# Editing a nanobody against a bacterial TIGR04076 family protein

The starting design is a nanobody whose three binding loops meet the strands, helices and loops of a bacterial TIGR04076 family protein. All structures and outcomes here are computed predictions, unverified by measurement.

Target: MRDLKVEVVEVKERCGARHKVGDTFYIRGEGTIEIPAGKRACIFALNSLFPFLTTKQREDELPDDDWIAETELLTCPDPKGVLFKVVPLK

Starting design: QVQLQESGGGLVQPGSSLRLSCAASGFTFDNFEMHWVRQAPGKGPEWVSIIKSDGSRANYATSVKGRFSISRDNPSKTLYLQMNSLRPEDSAVYYCARSRGVTRYNPHSGREFDYRGQGTQVTVSS

In silico complex, binder last:
Amino acid sequence: MRDLKVEVVEVKERCGARHKVGDTFYIRGEGTIEIPAGKRACIFALNSLFPFLTTKQREDELPDDDWIAETELLTCPDPKGVLFKVVPLK
Amino acid sequence: QVQLQESGGGLVQPGSSLRLSCAASGFTFDNFEMHWVRQAPGKGPEWVSIIKSDGSRANYATSVKGRFSISRDNPSKTLYLQMNSLRPEDSAVYYCARSRGVTRYNPHSGREFDYRGQGTQVTVSS
């Protein structure tokens, strides 16, 4: 099971949690989040990402035609909000 | 502003090859998975292929697997589609498209796009 890097790659119009491009946090081990000191992660964004995270951590085990394995970009609930890039770490 | 510009289409005979290009600007191309989508007259859009932001993984619709190859050159901000063994049913306008992002709140979001180009016409005459 691989750790994940989660990075904000676009803020379309606004973010109430004040996320900015480059903001980064990590999914470590089973079910834990590491947020760098002094940074925040929007709980509504996390809720939107949540169904995909553990499956992304097992991306190498997925069939070639699994769309979760293909997908790096996940969005927060606000359509004018934040786009995250979610990729496994080595 | 996000811009995507497709080129390389044309009129060819069955069995021919074509290589499509898509020039991207106005966003950090290296951060985005990219897609090819096609649309034949009178039909809905058909997803063709995806490539990850670093080019490490690609996938294809079953109708084109083994014949088409997606690639990207991140330094030049260019997406490519190599189309081999073309068939009349491949005739369509081809668009490169930027992923809108997947959300748990929309069950159809895995193949939604926020930007695409104007398209390039591919016609394979029988």

Numbering is sequential along each chain, and residues belong to the binder unless marked as the target's.

In CDR3, V102 pairs its backbone with target L73 and T75, while F32 in CDR1 rests on target L73 and L83. K52, R98 and R111 form salt bridges with target E59, E10 and E70, respectively. Each design is built on, and compared with, the best so far, called the reference.

## R to H at position 100, Y to V at 105, R to N at 111

R100 lies near the similarly charged target K12, Y105 has no stable partner, and R111 pairs with target E70. Set against the reference, this design is a weaker predicted binder. H100 hydrogen-bonds to target K12 and V105 meets target W67, but losing the salt bridge at 111 may outweigh both gains.

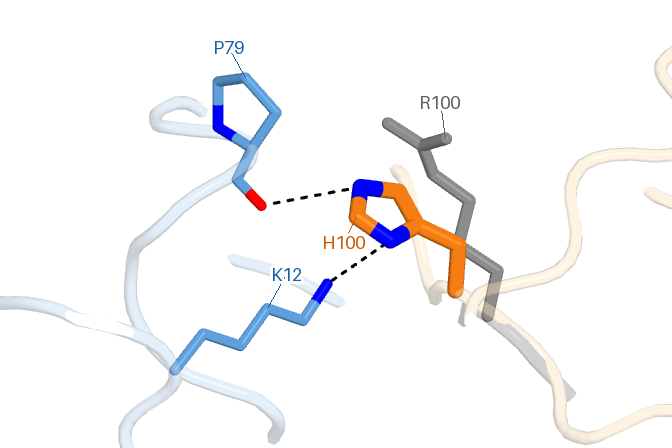
R to H at position 100 beside target K12 and P79, with the old side chain gray, the new orange and the target blue. Throughout, dashed lines are the polar contacts of just the one model drawn; only those that persist from model to model count as bonds in the text.

## S to I at position 53, R to T at 98

S53 hydrogen-bonds to target E72 and K85, and R98 pairs with target E10. The predicted takeaway is that binding deteriorates sharply. No reliable placement emerges, plausibly because a small hydroxyl and a positive charge disappear together.

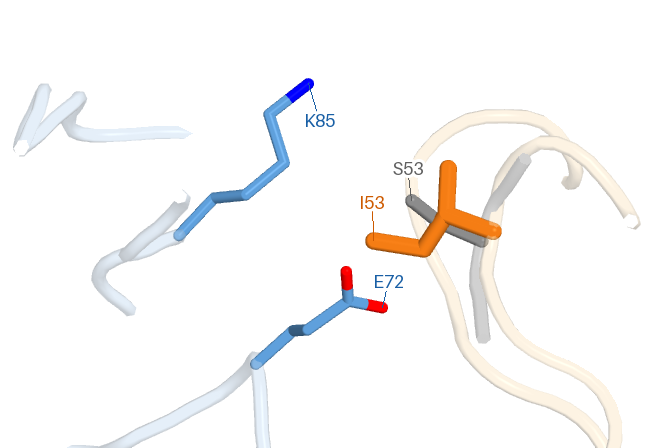
S to I at position 53, with target E72 and K85.

## S to K at position 53, Y to F at 105, R to L at 111

S53 links target E72 and K85, Y105 lacks a lasting contact, and R111 offsets target E70. If these edits go ahead, the reference is expected to remain much the better binder. The docking is uncertain, though lysine could crowd the serine's site and repel target K85.

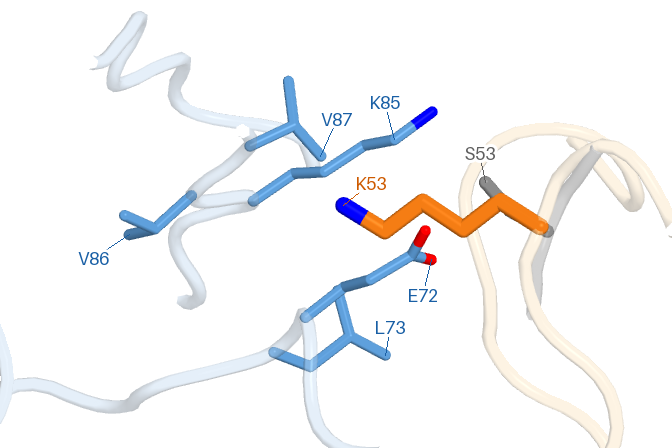
S to K at position 53, overlaid on the reference pose, with target E72 and K85.

## K to R at position 52, R to P at 100

K52 bonds to target E59 and the target A69 backbone, while R100 faces target K12. Assuming the binder acquires both edits, the modelled complex is more stable. R52 preserves both bonds, P100 only grazes the surface, and T103 gains a hydrogen bond to target T75. Relief of charge repulsion at 100 may contribute. This design becomes the reference.

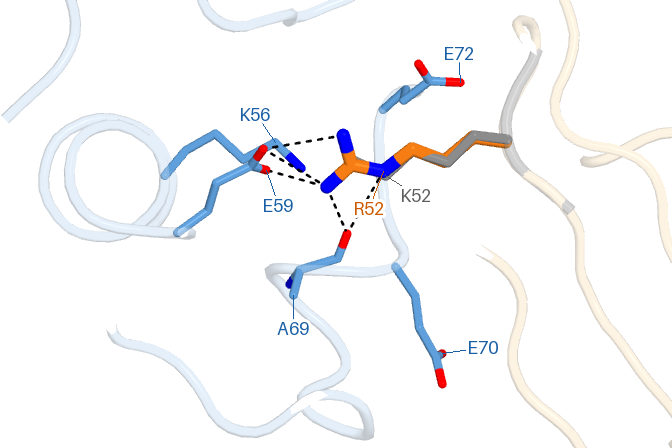
K to R at position 52, with target K56, E59 and A69.

## N to D at position 31, Y to R at 105

N31 touches target V9, and Y105 now lies against target P51, F52, W67 and I68. These edits probably leave the binder holding less tightly, by prediction. D31 gains a salt bridge to target K85, but R105 largely leaves the nonpolar patch, which likely suits a ring better than a charge.

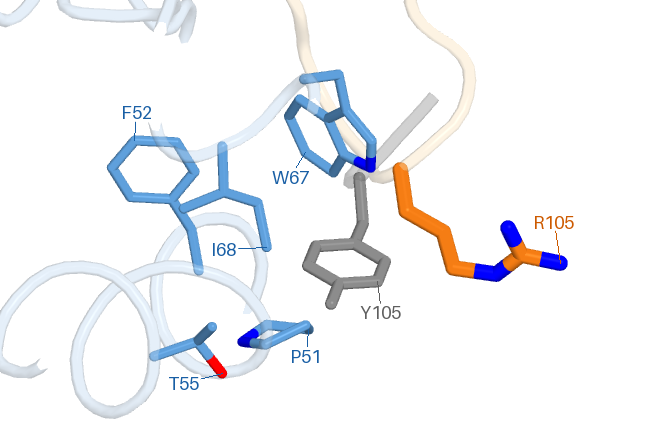
Y to R at position 105, with target P51, F52 and W67.

## R to Y at position 52, R to N at 98

R52 and R98 pair with target E59 and E10. The model says these edits greatly weaken the interface. It finds no dependable pose, perhaps because neither neutral replacement can form a salt bridge.

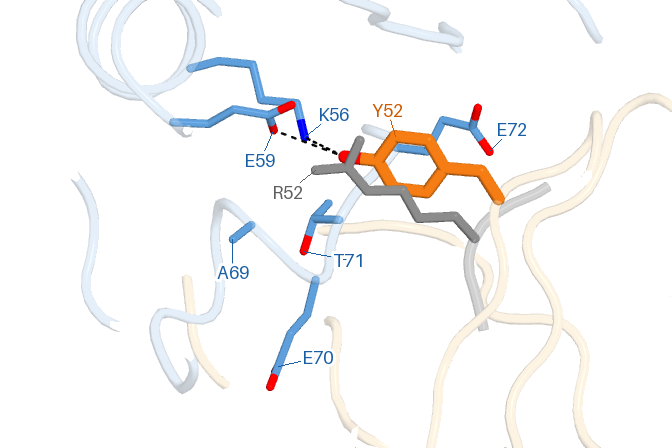
R to Y at position 52, with target K56 and E59.

## N to F at position 59, R to L at 111

Both N59 and R111 bond to target E70. Beside the reference, this design is a far weaker predicted binder. F59 lies against target D64, A69 and E70, while L111 makes no lasting contact. Covering a carboxylate while removing its polar partners is probably costly.

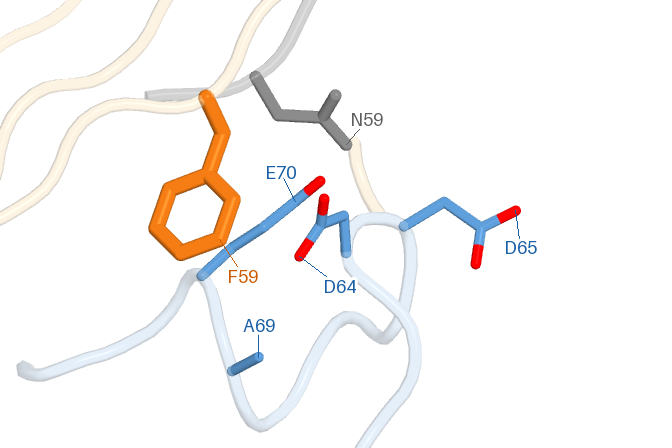
N to F at position 59, with target D64, A69 and E70.

## E to D at position 33, R to I at 98

E33 bonds to the backbone of target E72 and L73, and R98 pairs with target E10. The upshot is that computed binding deteriorates badly. The placement is unresolved, but aspartate has less reach, and isoleucine cannot balance an acid.

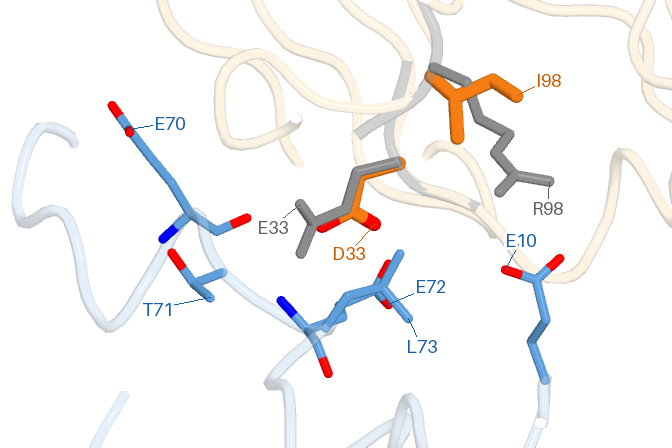
E to D at position 33 and R to I at 98, overlaid on the reference pose, with target E10 and E72.

## E to Q at position 33, T to S at 103, F to Y at 113

E33 sits against the acidic target E72, T103 bonds to target T75, and F113 has no regular contact. With these edits, the reference is predicted to be outperformed. Q33 hydrogen-bonds to the backbone of target E70 and E72, while S103 and Y113 offer little or no contact. The neutral amide plausibly helps by removing repulsion, though it is not tested alone. All three edits carry forward.

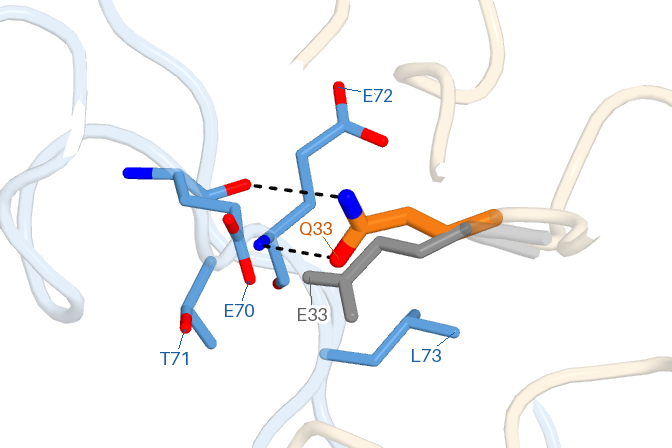
E to Q at position 33, with target E70 through L73.

## D to L at position 30, F to D at 32

The D30 backbone bonds to target K85, and F32 covers target E10, L73 and L83. Given both edits, the modelled complex is much less stable. L30 and D32 merely brush the target, and aspartate probably makes a poor cover for two leucines.

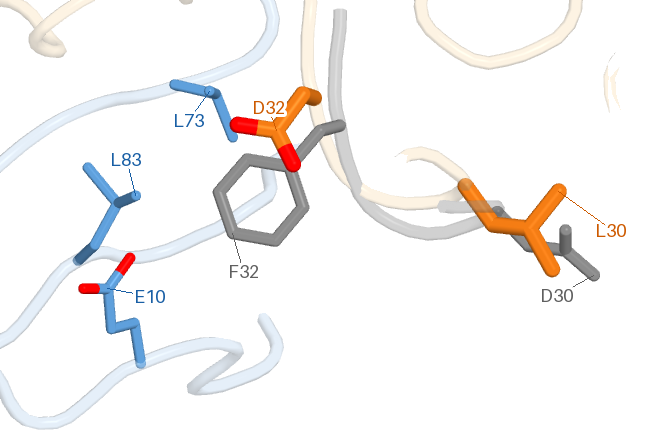
F to D at position 32 and D to L at 30, with target E10, L73 and L83.

## R to Y at position 52, V to M at 102, P to T at 107

R52 pairs with target E59, while V102 and P107 touch target W67. The expected result is a binder that holds less tightly. M102 preserves the backbone pairing, Y52 trades the salt bridge for hydrogen bonds to target K56 and E59, and T107 disengages. Either lost interaction could be responsible.

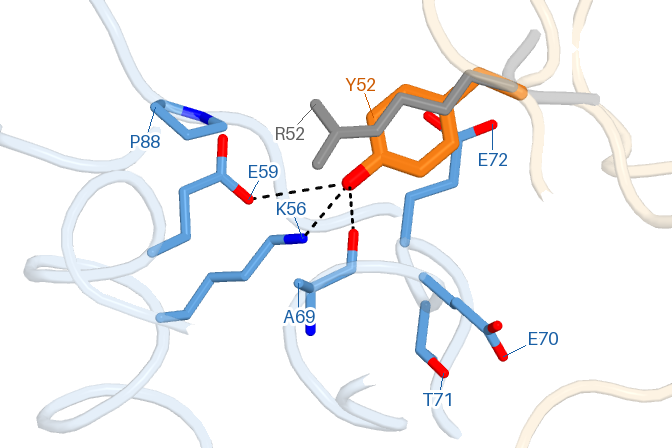
R to Y at position 52, with target K56, E59 and E72.

## R to F at position 52, R to V at 111

These arginines pair with target E59 and E70. The model says replacing them weakens the interface. F52 leans on target E70 and E72, and V111 finds no partner, suggesting that nonpolar contact cannot replace charge pairing here.

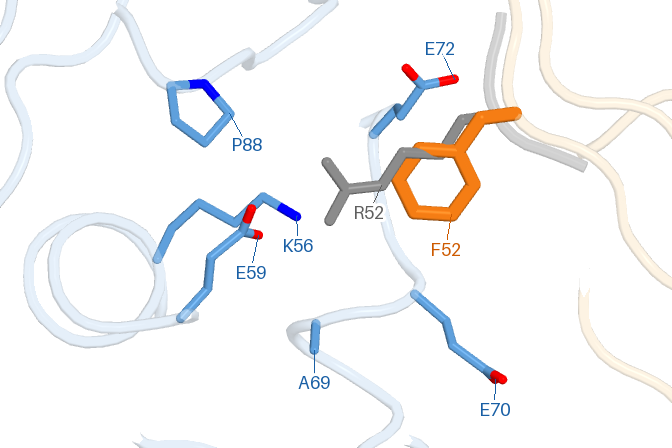
R to F at position 52, with target E59, E70 and E72.

## F to H at position 32, D to Y at 54, Y to F at 105

F32 contacts target E10, L73 and L83, D54 neighbors target E72, and Y105 touches target S48. Against the reference, this design is a much weaker computed binder. Y54 gains a bond to target K85, but H32 retains only target L73, F105 scarcely engages, and the R98 salt bridge disappears. These losses probably dominate.

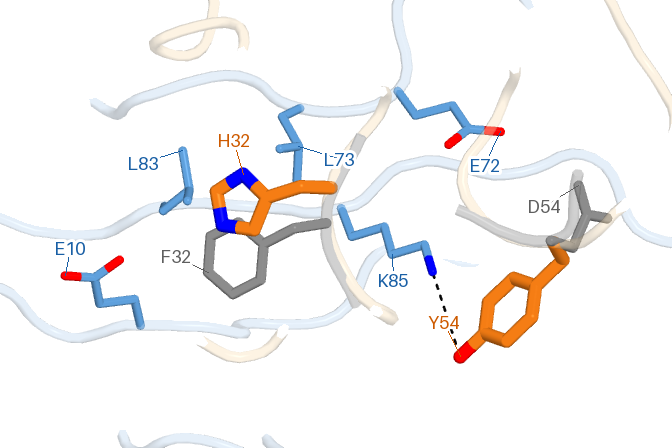
F to H at position 32 and D to Y at 54, with target L73, L83 and K85.

## R to P at position 104, G to P at 110

R104 bonds to the target S48 backbone and touches target P51, while G110 grazes target E70. The takeaway is that predicted binding improves. P104 settles against target S48 and L74, H108 reaches target W67, and P110 has no consistent contact. The prolines may steady the loop in its bound shape. This design becomes the reference.

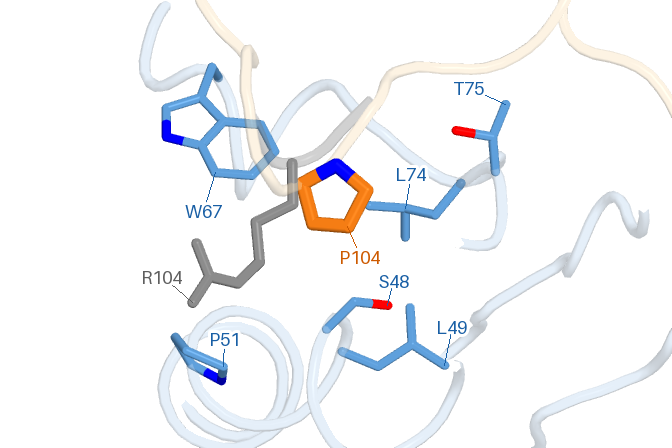
R to P at position 104, with target S48, P51 and L74.

## D to E at position 30, P to Q at 104

The D30 backbone bonds to target K85, and P104 rests on target S48 and L74. If these edits go ahead, the reference is expected to bind far better. Q104 bonds to the target N47 backbone but leaves target L74, and E30 loses the backbone bond. A looser CDR3 may add to the cost.

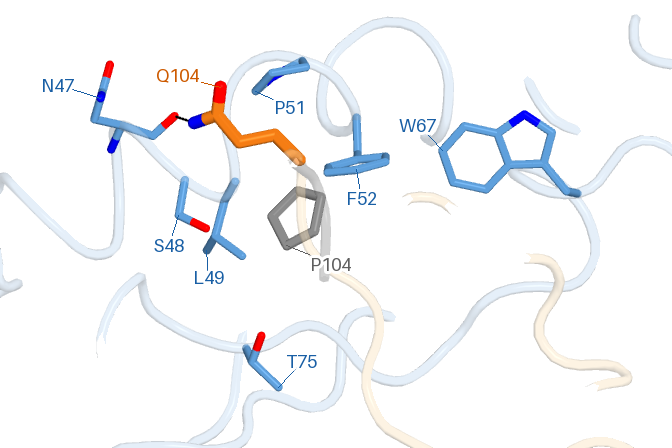
P to Q at position 104, with target N47, S48 and P51.

## N to F at position 31, P to G at 100

N31 touches target V9, and the P100 backbone bonds to target K12. With both replaced, the modelled complex is less stable. F31 finds no additional partner, G100 loses the bond, and Q33 releases target L73. Glycine's flexibility is a possible cause.

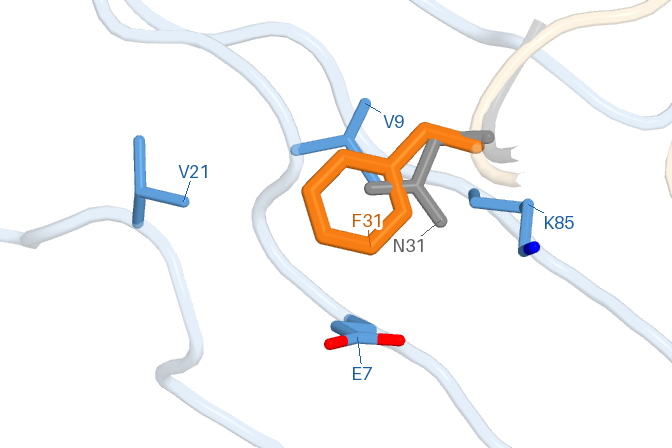
N to F at position 31, with target V9 and K85.

## N to D at position 31, P to Y at 100, V to I at 102

N31 meets target V9, P100 meets target K12, and V102 nestles against target W67 and T71. These edits probably loosen binding, according to the model. I102 preserves the valine's contacts, so likelier causes are the backbone bond lost at 100 or the approach of D31 to acidic target E7, despite its salt bridge with target K85.

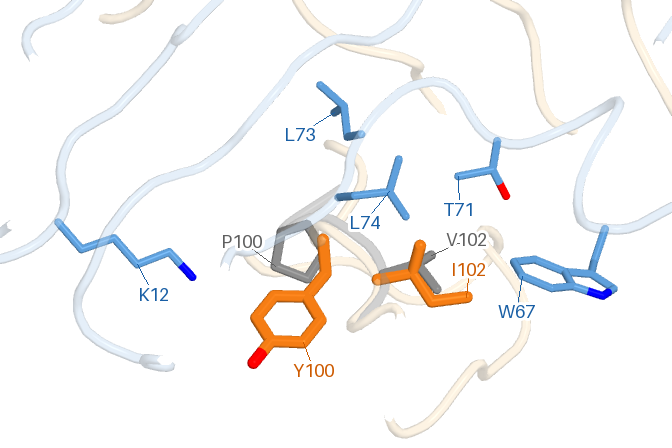
V to I at position 102 and P to Y at 100, with target K12, W67 and T71.

## Q to N at position 33, R to T at 52, P to K at 100

Q33 bonds to the backbone of target E70, E72 and L73, R52 to target E59, and P100 to target K12. The model says these edits severely weaken the interface. Of those bonds, only that to target E70 survives. N33 and T52 are probably too short to reach the other partners.

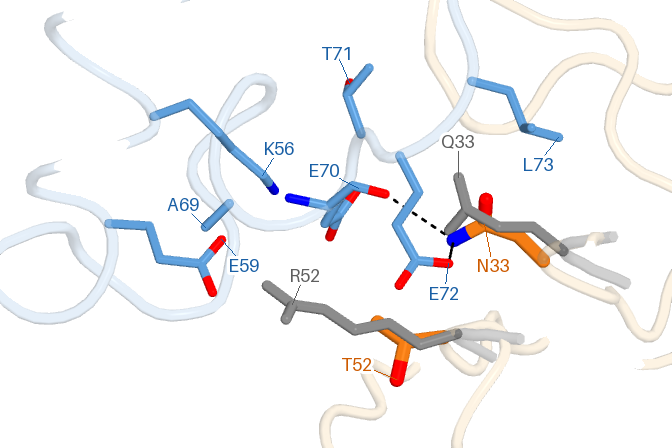
Q to N at position 33 and R to T at 52, with target E59, E70 and E72.

## V to F at position 102, P to M at 107

V102 touches target W67 and T71, and P107 shares that tryptophan. Compared with the reference, this design is a far weaker predicted binder. F102 keeps the backbone pairing but shifts from target T71 to L74, M107 disengages, and D30 and S53 lose bonds to target K85. The larger ring may displace the binder.

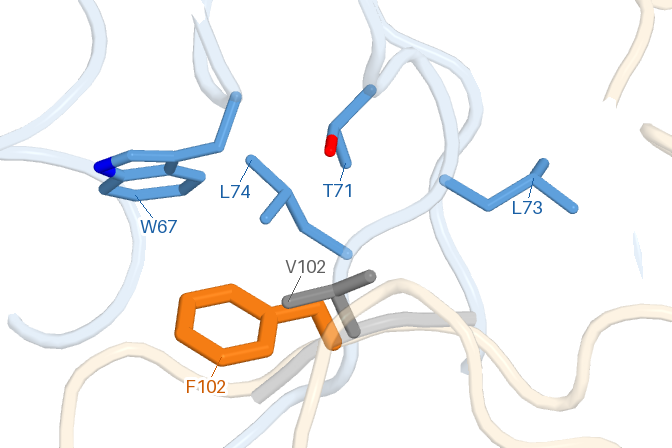
V to F at position 102, with target W67, T71 and L74.

## The final design and what the target wants

The best design, predicted to bind far better than the start, combines E to Q at position 33, K to R at 52, R to P at 100 and 104, T to S at 103, G to P at 110, and F to Y at 113.

Final design: QVQLQESGGGLVQPGSSLRLSCAASGFTFDNFQMHWVRQAPGKGPEWVSIIRSDGSRANYATSVKGRFSISRDNPSKTLYLQMNSLRPEDSAVYYCARSPGVSPYNPHSPREYDYRGQGTQVTVSS

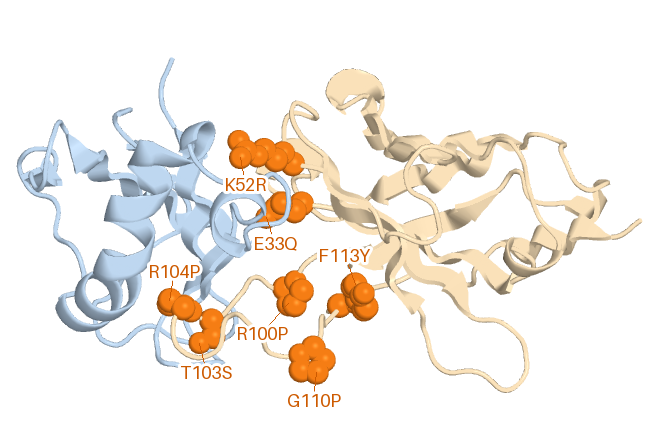
The final complex, with the target pale blue, the binder pale orange and the changed side chains as orange spheres.

Because the edits come in groups, preferences at single positions remain inferences. The predictions favor a close fit along target E70 through T75, with glutamine at 33 bonding to the backbone, a compact valine at 102 pairing with the strand, and a small serine at 53. Phenylalanine at 32 covers the target's leucines, while arginines at 52, 98 and 111 and asparagine at 59 partner its acids. In CDR3, the favored loop has prolines at 100, 104, 107 and 110 and tyrosine at 105.

The predictions disfavor trading salt bridges for nonpolar contact, placing charges on nonpolar patches, shortening residue 33, and adding bulk at 53 or 102.